# A nanobody against a NIPSNAP domain-containing protein

The nanobody covered a largely hydrophobic surface where β-strands met neighboring helices on its target, a NIPSNAP domain-containing protein from Actinomycetes. All structures and binding effects described here were computed, not measured.

Target sequence: MRTYELRAYTLSSREAFDSYRTVHYPRHPTGFAHHGVGLHGLWTAQDGSLVLYALVSYAEGEDPEKVAERFMRSAEFQADMAGFDPSTIVDVTTTRFKPSAGSPLL

Starting nanobody: QVQLQESGGGLVQPGGSLRLSCAASGRIDNTKSMSWFRQAPGKEREFVAVAFTSDFFRFYADSVQGRFTVSRDDAKNTVYLQMNSLKPEDTAVYYCAISILESKTWPAKYWGQGTQVTVSS

A model of the two together, with the target as the first chain:
Amino acid sequence: MRTYELRAYTLSSREAFDSYRTVHYPRHPTGFAHHGVGLHGLWTAQDGSLVLYALVSYAEGEDPEKVAERFMRSAEFQADMAGFDPSTIVDVTTTRFKPSAGSPLL
Amino acid sequence: QVQLQESGGGLVQPGGSLRLSCAASGRIDNTKSMSWFRQAPGKEREFVAVAFTSDFFRFYADSVQGRFTVSRDDAKNTVYLQMNSLKPEDTAVYYCAISILESKTWPAKYWGQGTQVTVSS
């Protein structure tokens, strides 16, 4: 079974939030796939807060932290983030899950 | 009420290494990110690296990617910058910054006084 991870990215401004959400994050799936990472959803908060939620998964047997570190050092990541100011990301929090019996994501 | 103290700067030859430290104290309970910026003479301050509270998420400026590593020790409220393969272009005053969620207001950013790094050819 894959490991799943809900990420919450808090951005410092509406402009940074819109750019990250609509331009830069949608570039990731190609590089994610090369590193065994699946993207399962992107969401915004209903209350209008500047938080982008992303559900990702890691291949069975992989260490999520090592995979994320490898991707973030990759040329693919650099290309995805081209034109984006990383200092506008103020917080990243994560919660990790294993699938429970009956989950549609296994 | 928030105090940041950088250390570890100095003079180093090209290709050398330095490790910067920044210890935070005071009202720091809700620290969200710990980061490094730098400012070379006659230039605007630029982002270098950031570390967050969750796991190993780290972002780097393109110019330092692969050469610098940011890390944090939350037990000591300290952020580090390991700087390898230093170049003359890395010469700057390096500033530590932290973002803290103090209440319902979105985070206040606090700055250290800076530490000089000089890479001399």

Numbering runs sequentially along each chain and follows no antibody scheme. At the start, the binder's CDR2 loop laid Phe52 along target residues Ile89 to Val92, Phe57 against Arg7, Tyr9, Met72, Val92 and Thr94, and Phe59 against Phe77, Pro86 and Ile89. Each variant was built on, and compared with, the best design so far, called the template.

## The CDR2 rings and their surroundings

For leucine in place of Phe52, valine in place of Phe57 and tyrosine in place of Phe59, the model expected binding to fall sharply. The variant could not be placed reliably on the target. Smaller side chains at 52 and 57 may have left hydrophobic surface uncovered, and tyrosine brought a hydroxyl to a nonpolar patch, but these effects could not be separated.

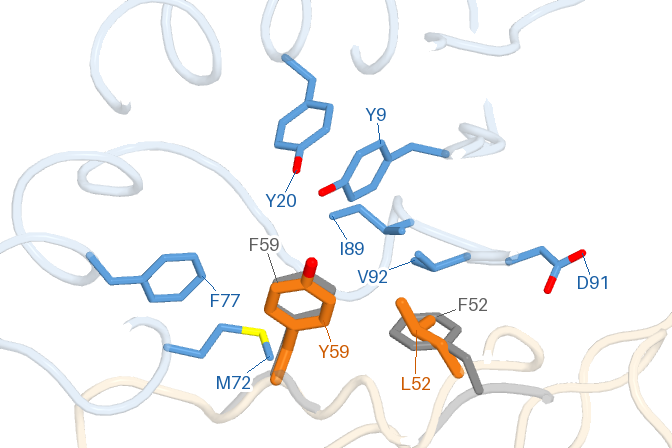
Tyr59 and Leu52 overlaid on the template's pose near target Phe77, Ile89 and Val92, with old side chains gray, new ones orange and target residues blue. The close-ups each come from a single predicted structure, whose polar contacts are dashed; the text follows the consensus of the predictions, so the two can differ.

With phenylalanine in place of Asp55, glutamate in place of Phe59 and glutamine in place of Ser99, predicted affinity declined steeply. No dependable binding arrangement emerged. Asp55 and Ser99 had made little contact, so suspicion fell on position 59: burying a carboxylate against the target's Phe77, Pro86 and Ile89 would mean stripping away its water without compensation.

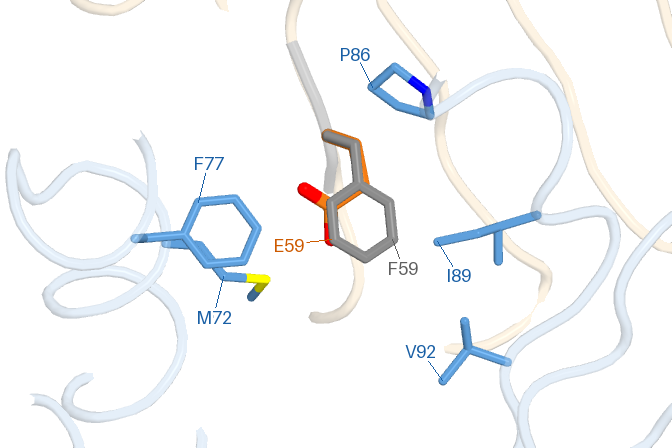
Glu59 overlaid on the template's pose, with target Phe77, Pro86 and Ile89.

In the model, aspartate in place of Trp106 left affinity about where it was. This CDR3 tryptophan had only grazed the target's Ser12, so its bulk probably contributed little, and the aspartate found no lasting partner. Elsewhere, the binder's Asp55 gained a salt bridge to Arg7 while Phe57 slipped off Tyr9 and Thr94. The starting design remained the template.

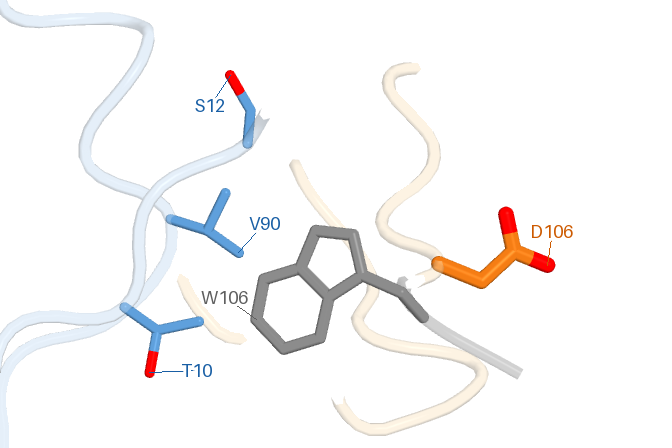
Aspartate in place of Trp106, with target Thr10, Ser12 and Val90.

Predicted binding under alanine in place of Arg58 was impaired. Both side chains only brushed the target's Met72, which suggested an indirect effect on CDR2. The neighboring Phe57 lost its packing against Val92 and Thr94, and the binder's Asp55 again paired with Arg7, evidently without making up the difference.

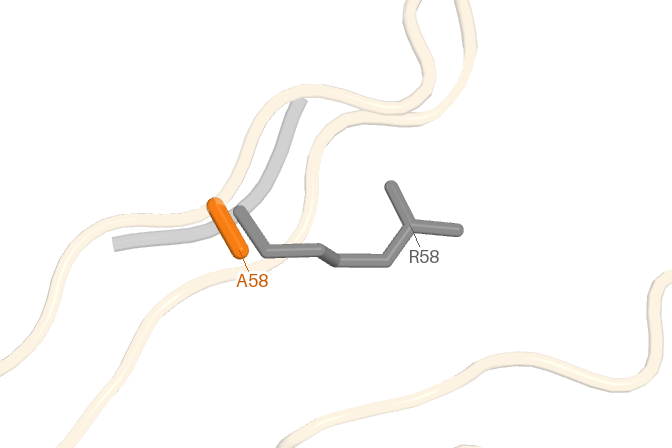
Alanine in place of Arg58, with no target residue near enough to draw.

Tyrosine in place of Phe52, tryptophan in place of Phe57 and threonine in place of Ser99 together worsened modelled binding greatly. The complex had no trustworthy geometry. Both CDR2 positions stayed aromatic, so aromatic character alone may not have sufficed: an added hydroxyl or a larger ring can spoil a close fit. The CDR3 threonine could also have contributed.

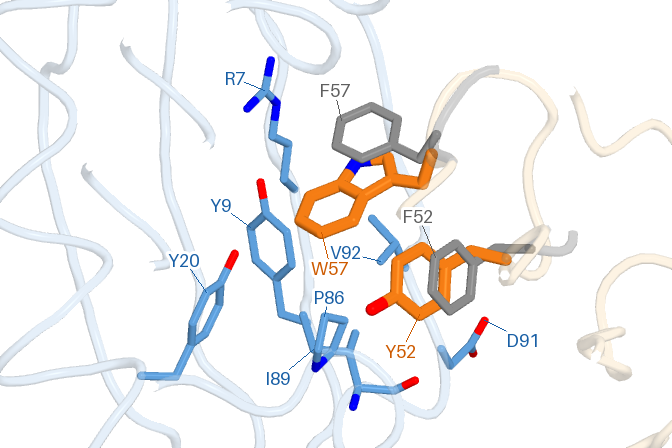
Trp57 and Tyr52 overlaid on the template's pose, with target Arg7, Tyr9, Ile89 and Val92.

Predicted affinity for the variant with alanine in place of Thr53, methionine in place of Phe56 and threonine in place of Phe59 went far down. Its position on the target was uncertain. Thr53 had lain lightly against the target's strand, and Phe56 against Glu65 and Glu69. Short, polar threonine seemed a poor stand-in for the ring on Phe77 and Ile89, though it was not tested alone.

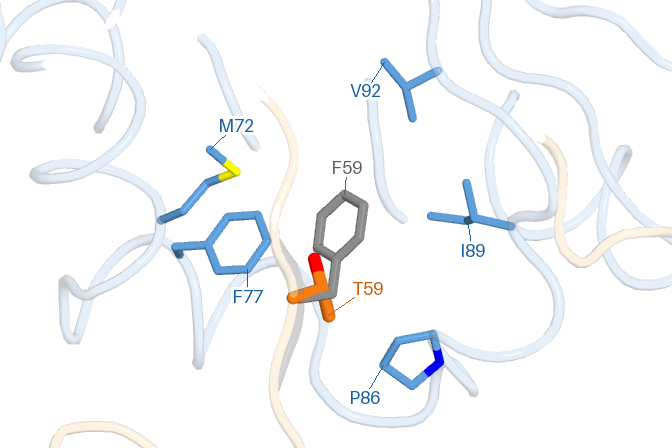
Thr59 overlaid on the template's pose, with target Phe77, Pro86 and Ile89.

For tyrosine in place of Arg58, the model expected binding to fall. The ring only skimmed the target's Met72, while the binder's Phe57 lost Thr94 and Asp55 picked up Arg7 and Thr94. Similar shifts had been harmless with Asp106, so the contacts did not fully explain the decline. The starting design was still the template.

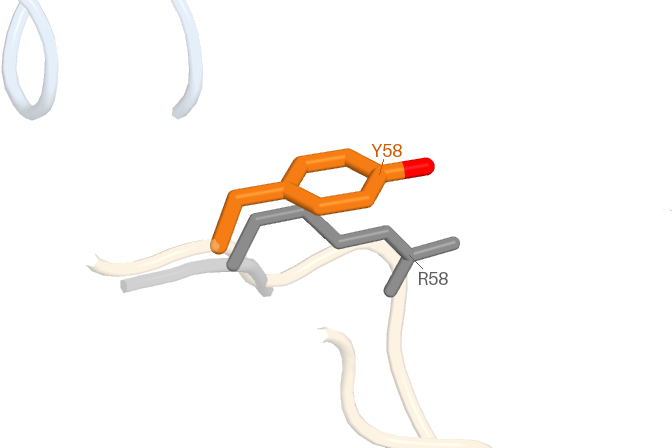
Tyrosine in place of Arg58, with no target residue within drawing range.

## Around the target's Val90 and Glu65

With methionine in place of Leu101, computed affinity improved. The leucine in CDR3 had made no sustained contact, whereas methionine just reached the target's Val90. An unbranched, flexible side chain may have settled more easily beside that valine, although so light a touch was a thin explanation. This variant became the template.

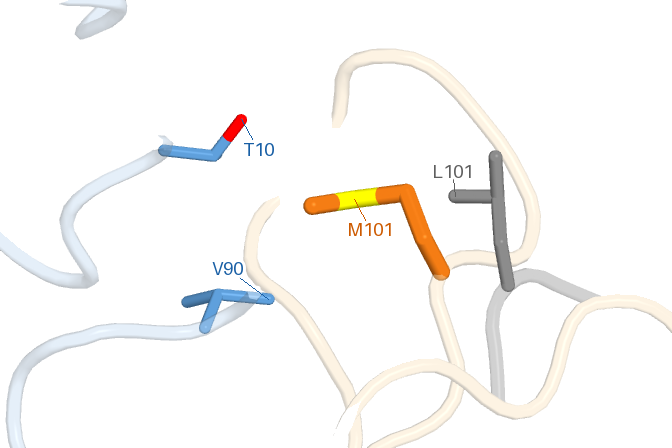
Methionine in place of Leu101, with target Thr10 and Val90.

Glycine in place of Ser33, isoleucine in place of Phe56 and tryptophan in place of Phe57 appeared to leave predicted affinity much lower. In CDR1, glycine kept the main-chain hydrogen bond to the target's Val90 but lacked the hydroxyl that had also bonded there. Ile56 held Glu65 while losing Ala68 and Arg96. Trp57 kept Arg7 and Met72 but lost Tyr9, Val92 and Thr94, so the bigger ring actually covered less of the target.

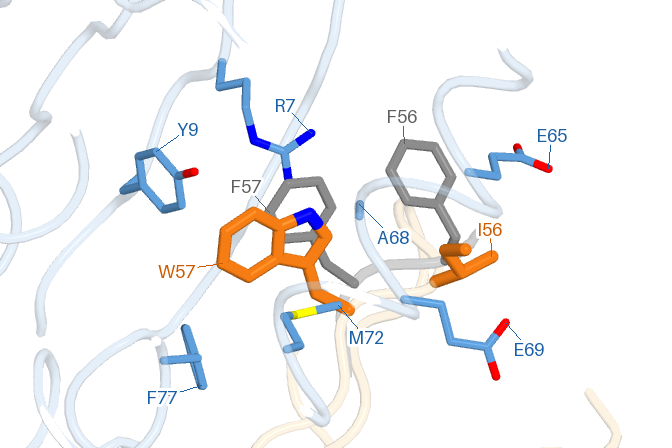
Trp57 and Ile56, with target Arg7, Tyr9, Glu65 and Met72.

Modelled binding under serine in place of Asp55 and aspartate in place of Phe56 was improved. Asp55 had lacked a steady partner, but serine packed against the target's Val92 and hydrogen-bonded to its backbone, as a small hydroxyl side chain can along a strand. The binder's Ser54 also gained Thr93.

The gain came even though Asp56 sat near the like-charged target Glu65, the binder's Thr53 lost its hydrogen bonds to Asp91, and Ser33 lost its main-chain bond to Val90. Serine was the likelier contributor, but both substitutions entered the template together.

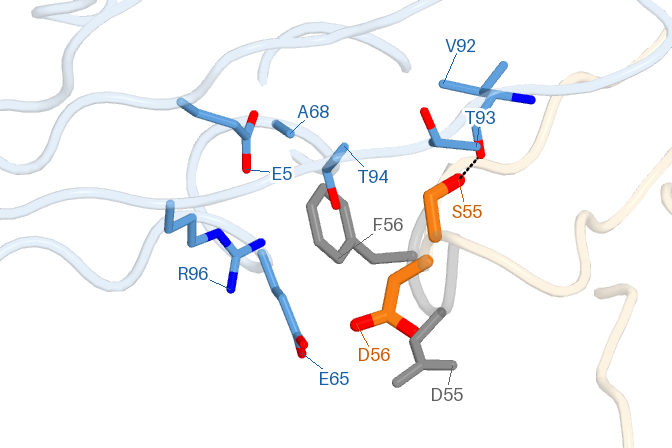
Asp56 and Ser55, with target Glu65, Val92, Thr93 and Thr94.

## The CDR3 side and the loops beside it

Asparagine in place of Ser99, asparagine in place of Thr105 and arginine in place of Lys109 together improved predicted binding. Each new side chain was a little longer and engaged the target more closely. Asn99 packed against Val90, which serine had only grazed; Asn105 reached the loop residue Ser49; and Arg109 donated a hydrogen bond to the backbone of Ser87. Although the binder's Phe59 lost Pro86, all three were carried forward, with credit shared.

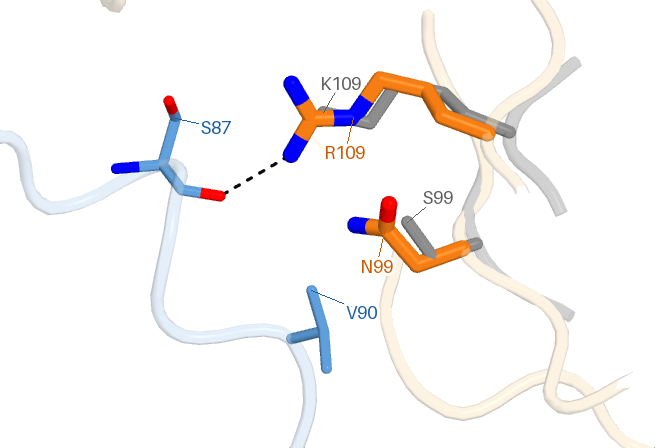
Arg109 and Asn99, with target Ser87 and Val90.

Predicted affinity for the variant with valine in place of Phe52, glutamate in place of Phe57 and lysine in place of Asn99 went down heavily. The model settled on no credible complex. Glutamate might in principle have paired with the target's Arg7, but the ring it replaced had also covered Met72 and Val92. Shrinking residue 52 and putting a charge beside Val90 were further plausible costs.

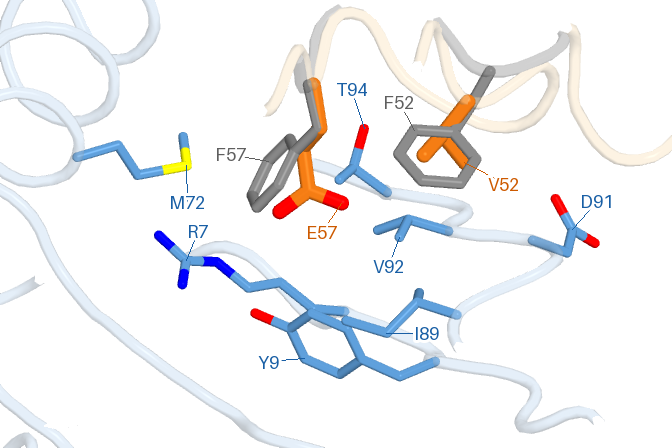
Glu57 and Val52 overlaid on the template's pose, with target Arg7, Met72, Ile89 and Val92.

For arginine in place of Ala108, the model expected binding to fall. Neither residue made steady contact with the target, so any effect was presumably indirect. Over in CDR2, Ser55 lost the target's Thr93 and Phe57 lost Thr94, while Phe59 regained Pro86. The template stayed unchanged.

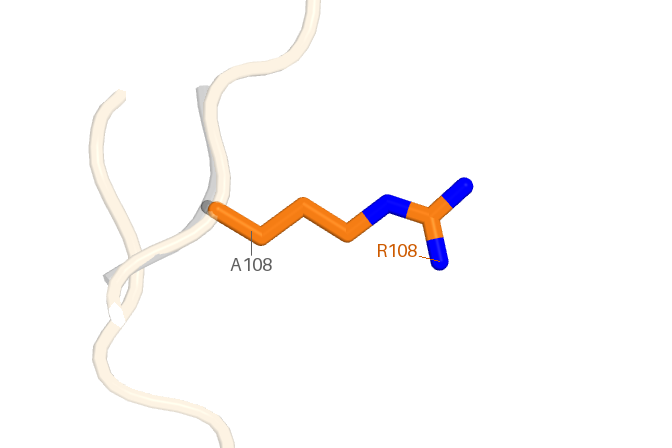
Arginine in place of Ala108, with no target residue close enough to show.

With glutamine in place of Thr31 and serine in place of Met34, computed affinity held roughly steady. Neither CDR1 position engaged the target before or after, which fitted their tolerance. Elsewhere, the binder's Asn105 gained a hydrogen bond to the Leu50 backbone and Phe59 recovered Pro86, while Ser55 lost Thr93. The substitutions were not kept.

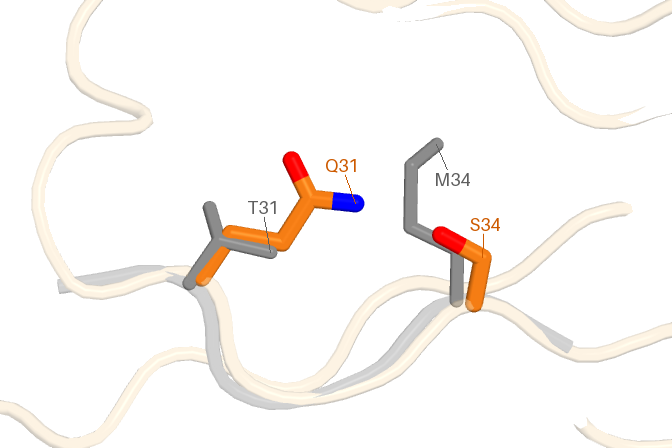
Gln31 and Ser34, with no target residue near enough to appear.

It seemed that alanine in place of Arg58, aspartate in place of Trp106 and arginine in place of Ala108 left predicted affinity higher. Residue 58 still only brushed Met72, and the other two stayed clear of the target. Their CDR3 neighbors, however, gained a grip on a target loop: Lys104 bonded to the Asp47 backbone and packed against Ser49, and Asn105 bonded to the Gly48 backbone.

Singly, each substitution had been neutral or harmful in the model, although those at 58 and 106 had been tried on the starting design. The combination, or the newer background, may have favored a different CDR3 shape. This variant became the template.

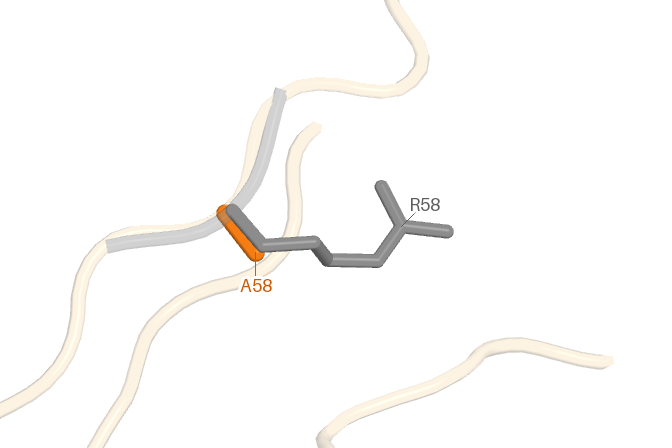
Alanine in place of Arg58, with no target residue lying close enough to draw.

Predicted binding under alanine in place of Ser55, isoleucine in place of Asn99 and threonine in place of Asn105 was severely impaired. Ala55 and Ile99 still packed against the target's Val92 and Val90, but alanine could not make serine's hydrogen bond. Thr105 let go of the loop from Gly48 to Leu50. The binder's Lys104 traded its backbone bond to Asp47 for a salt bridge, Ser33 lost its bond to Val90, and Phe57 lost Thr94. The pattern suggested that packing could not replace the backbone hydrogen bonds.

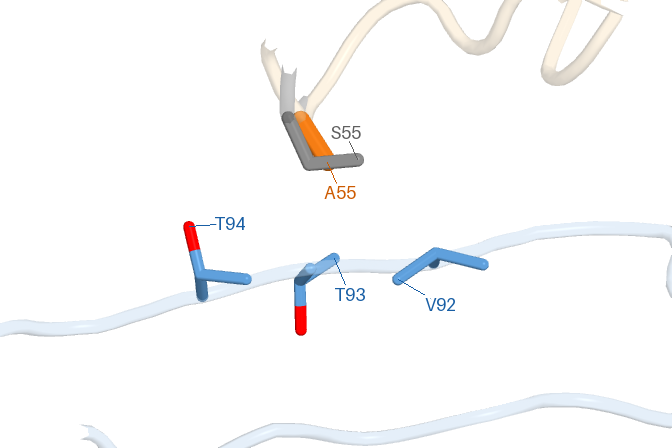
Alanine in place of Ser55, with target Val92, Thr93 and Thr94.

## The interface as a whole

The best design carried Ser55, Asp56, Ala58, Asn99, Met101, Asn105, Asp106, Arg108 and Arg109. It was predicted to bind far better than the starting nanobody, through a confidently modelled interface.

Final nanobody: QVQLQESGGGLVQPGGSLRLSCAASGRIDNTKSMSWFRQAPGKEREFVAVAFTSSDFAFYADSVQGRFTVSRDDAKNTVYLQMNSLKPEDTAVYYCAINIMESKNDPRRYWGQGTQVTVSS

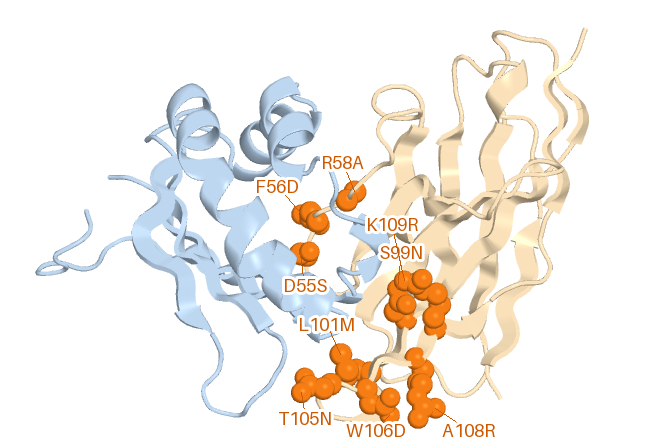
The final complex, with the target pale blue, the binder pale orange and side chains that differ from the start as orange spheres.

The predictions favored phenylalanine at binder positions 52, 57 and 59, covering the target's stretch from Ile89 to Thr94 along with Arg7, Met72 and Phe77. Every variant that altered one of these rings fared far worse, though always with other substitutions present. Position 56 did not need its ring.

Around that core, the predictions favored polar side chains that reached the target's backbone: Ser33 to Val90, Ser55 to Val92, Arg109 to Ser87, and Lys104 and Asn105 to the loop from Asp47 to Leu50. Asn99 and Met101 suited the surface around Val90.

They weighed against shrinking, enlarging or charging the core rings, and against giving up those hydrogen-bond donors. A new salt bridge was no assurance of better predicted binding, and substitutions at binder positions 58, 106 and 108, which hardly met the target, were favored only in combination.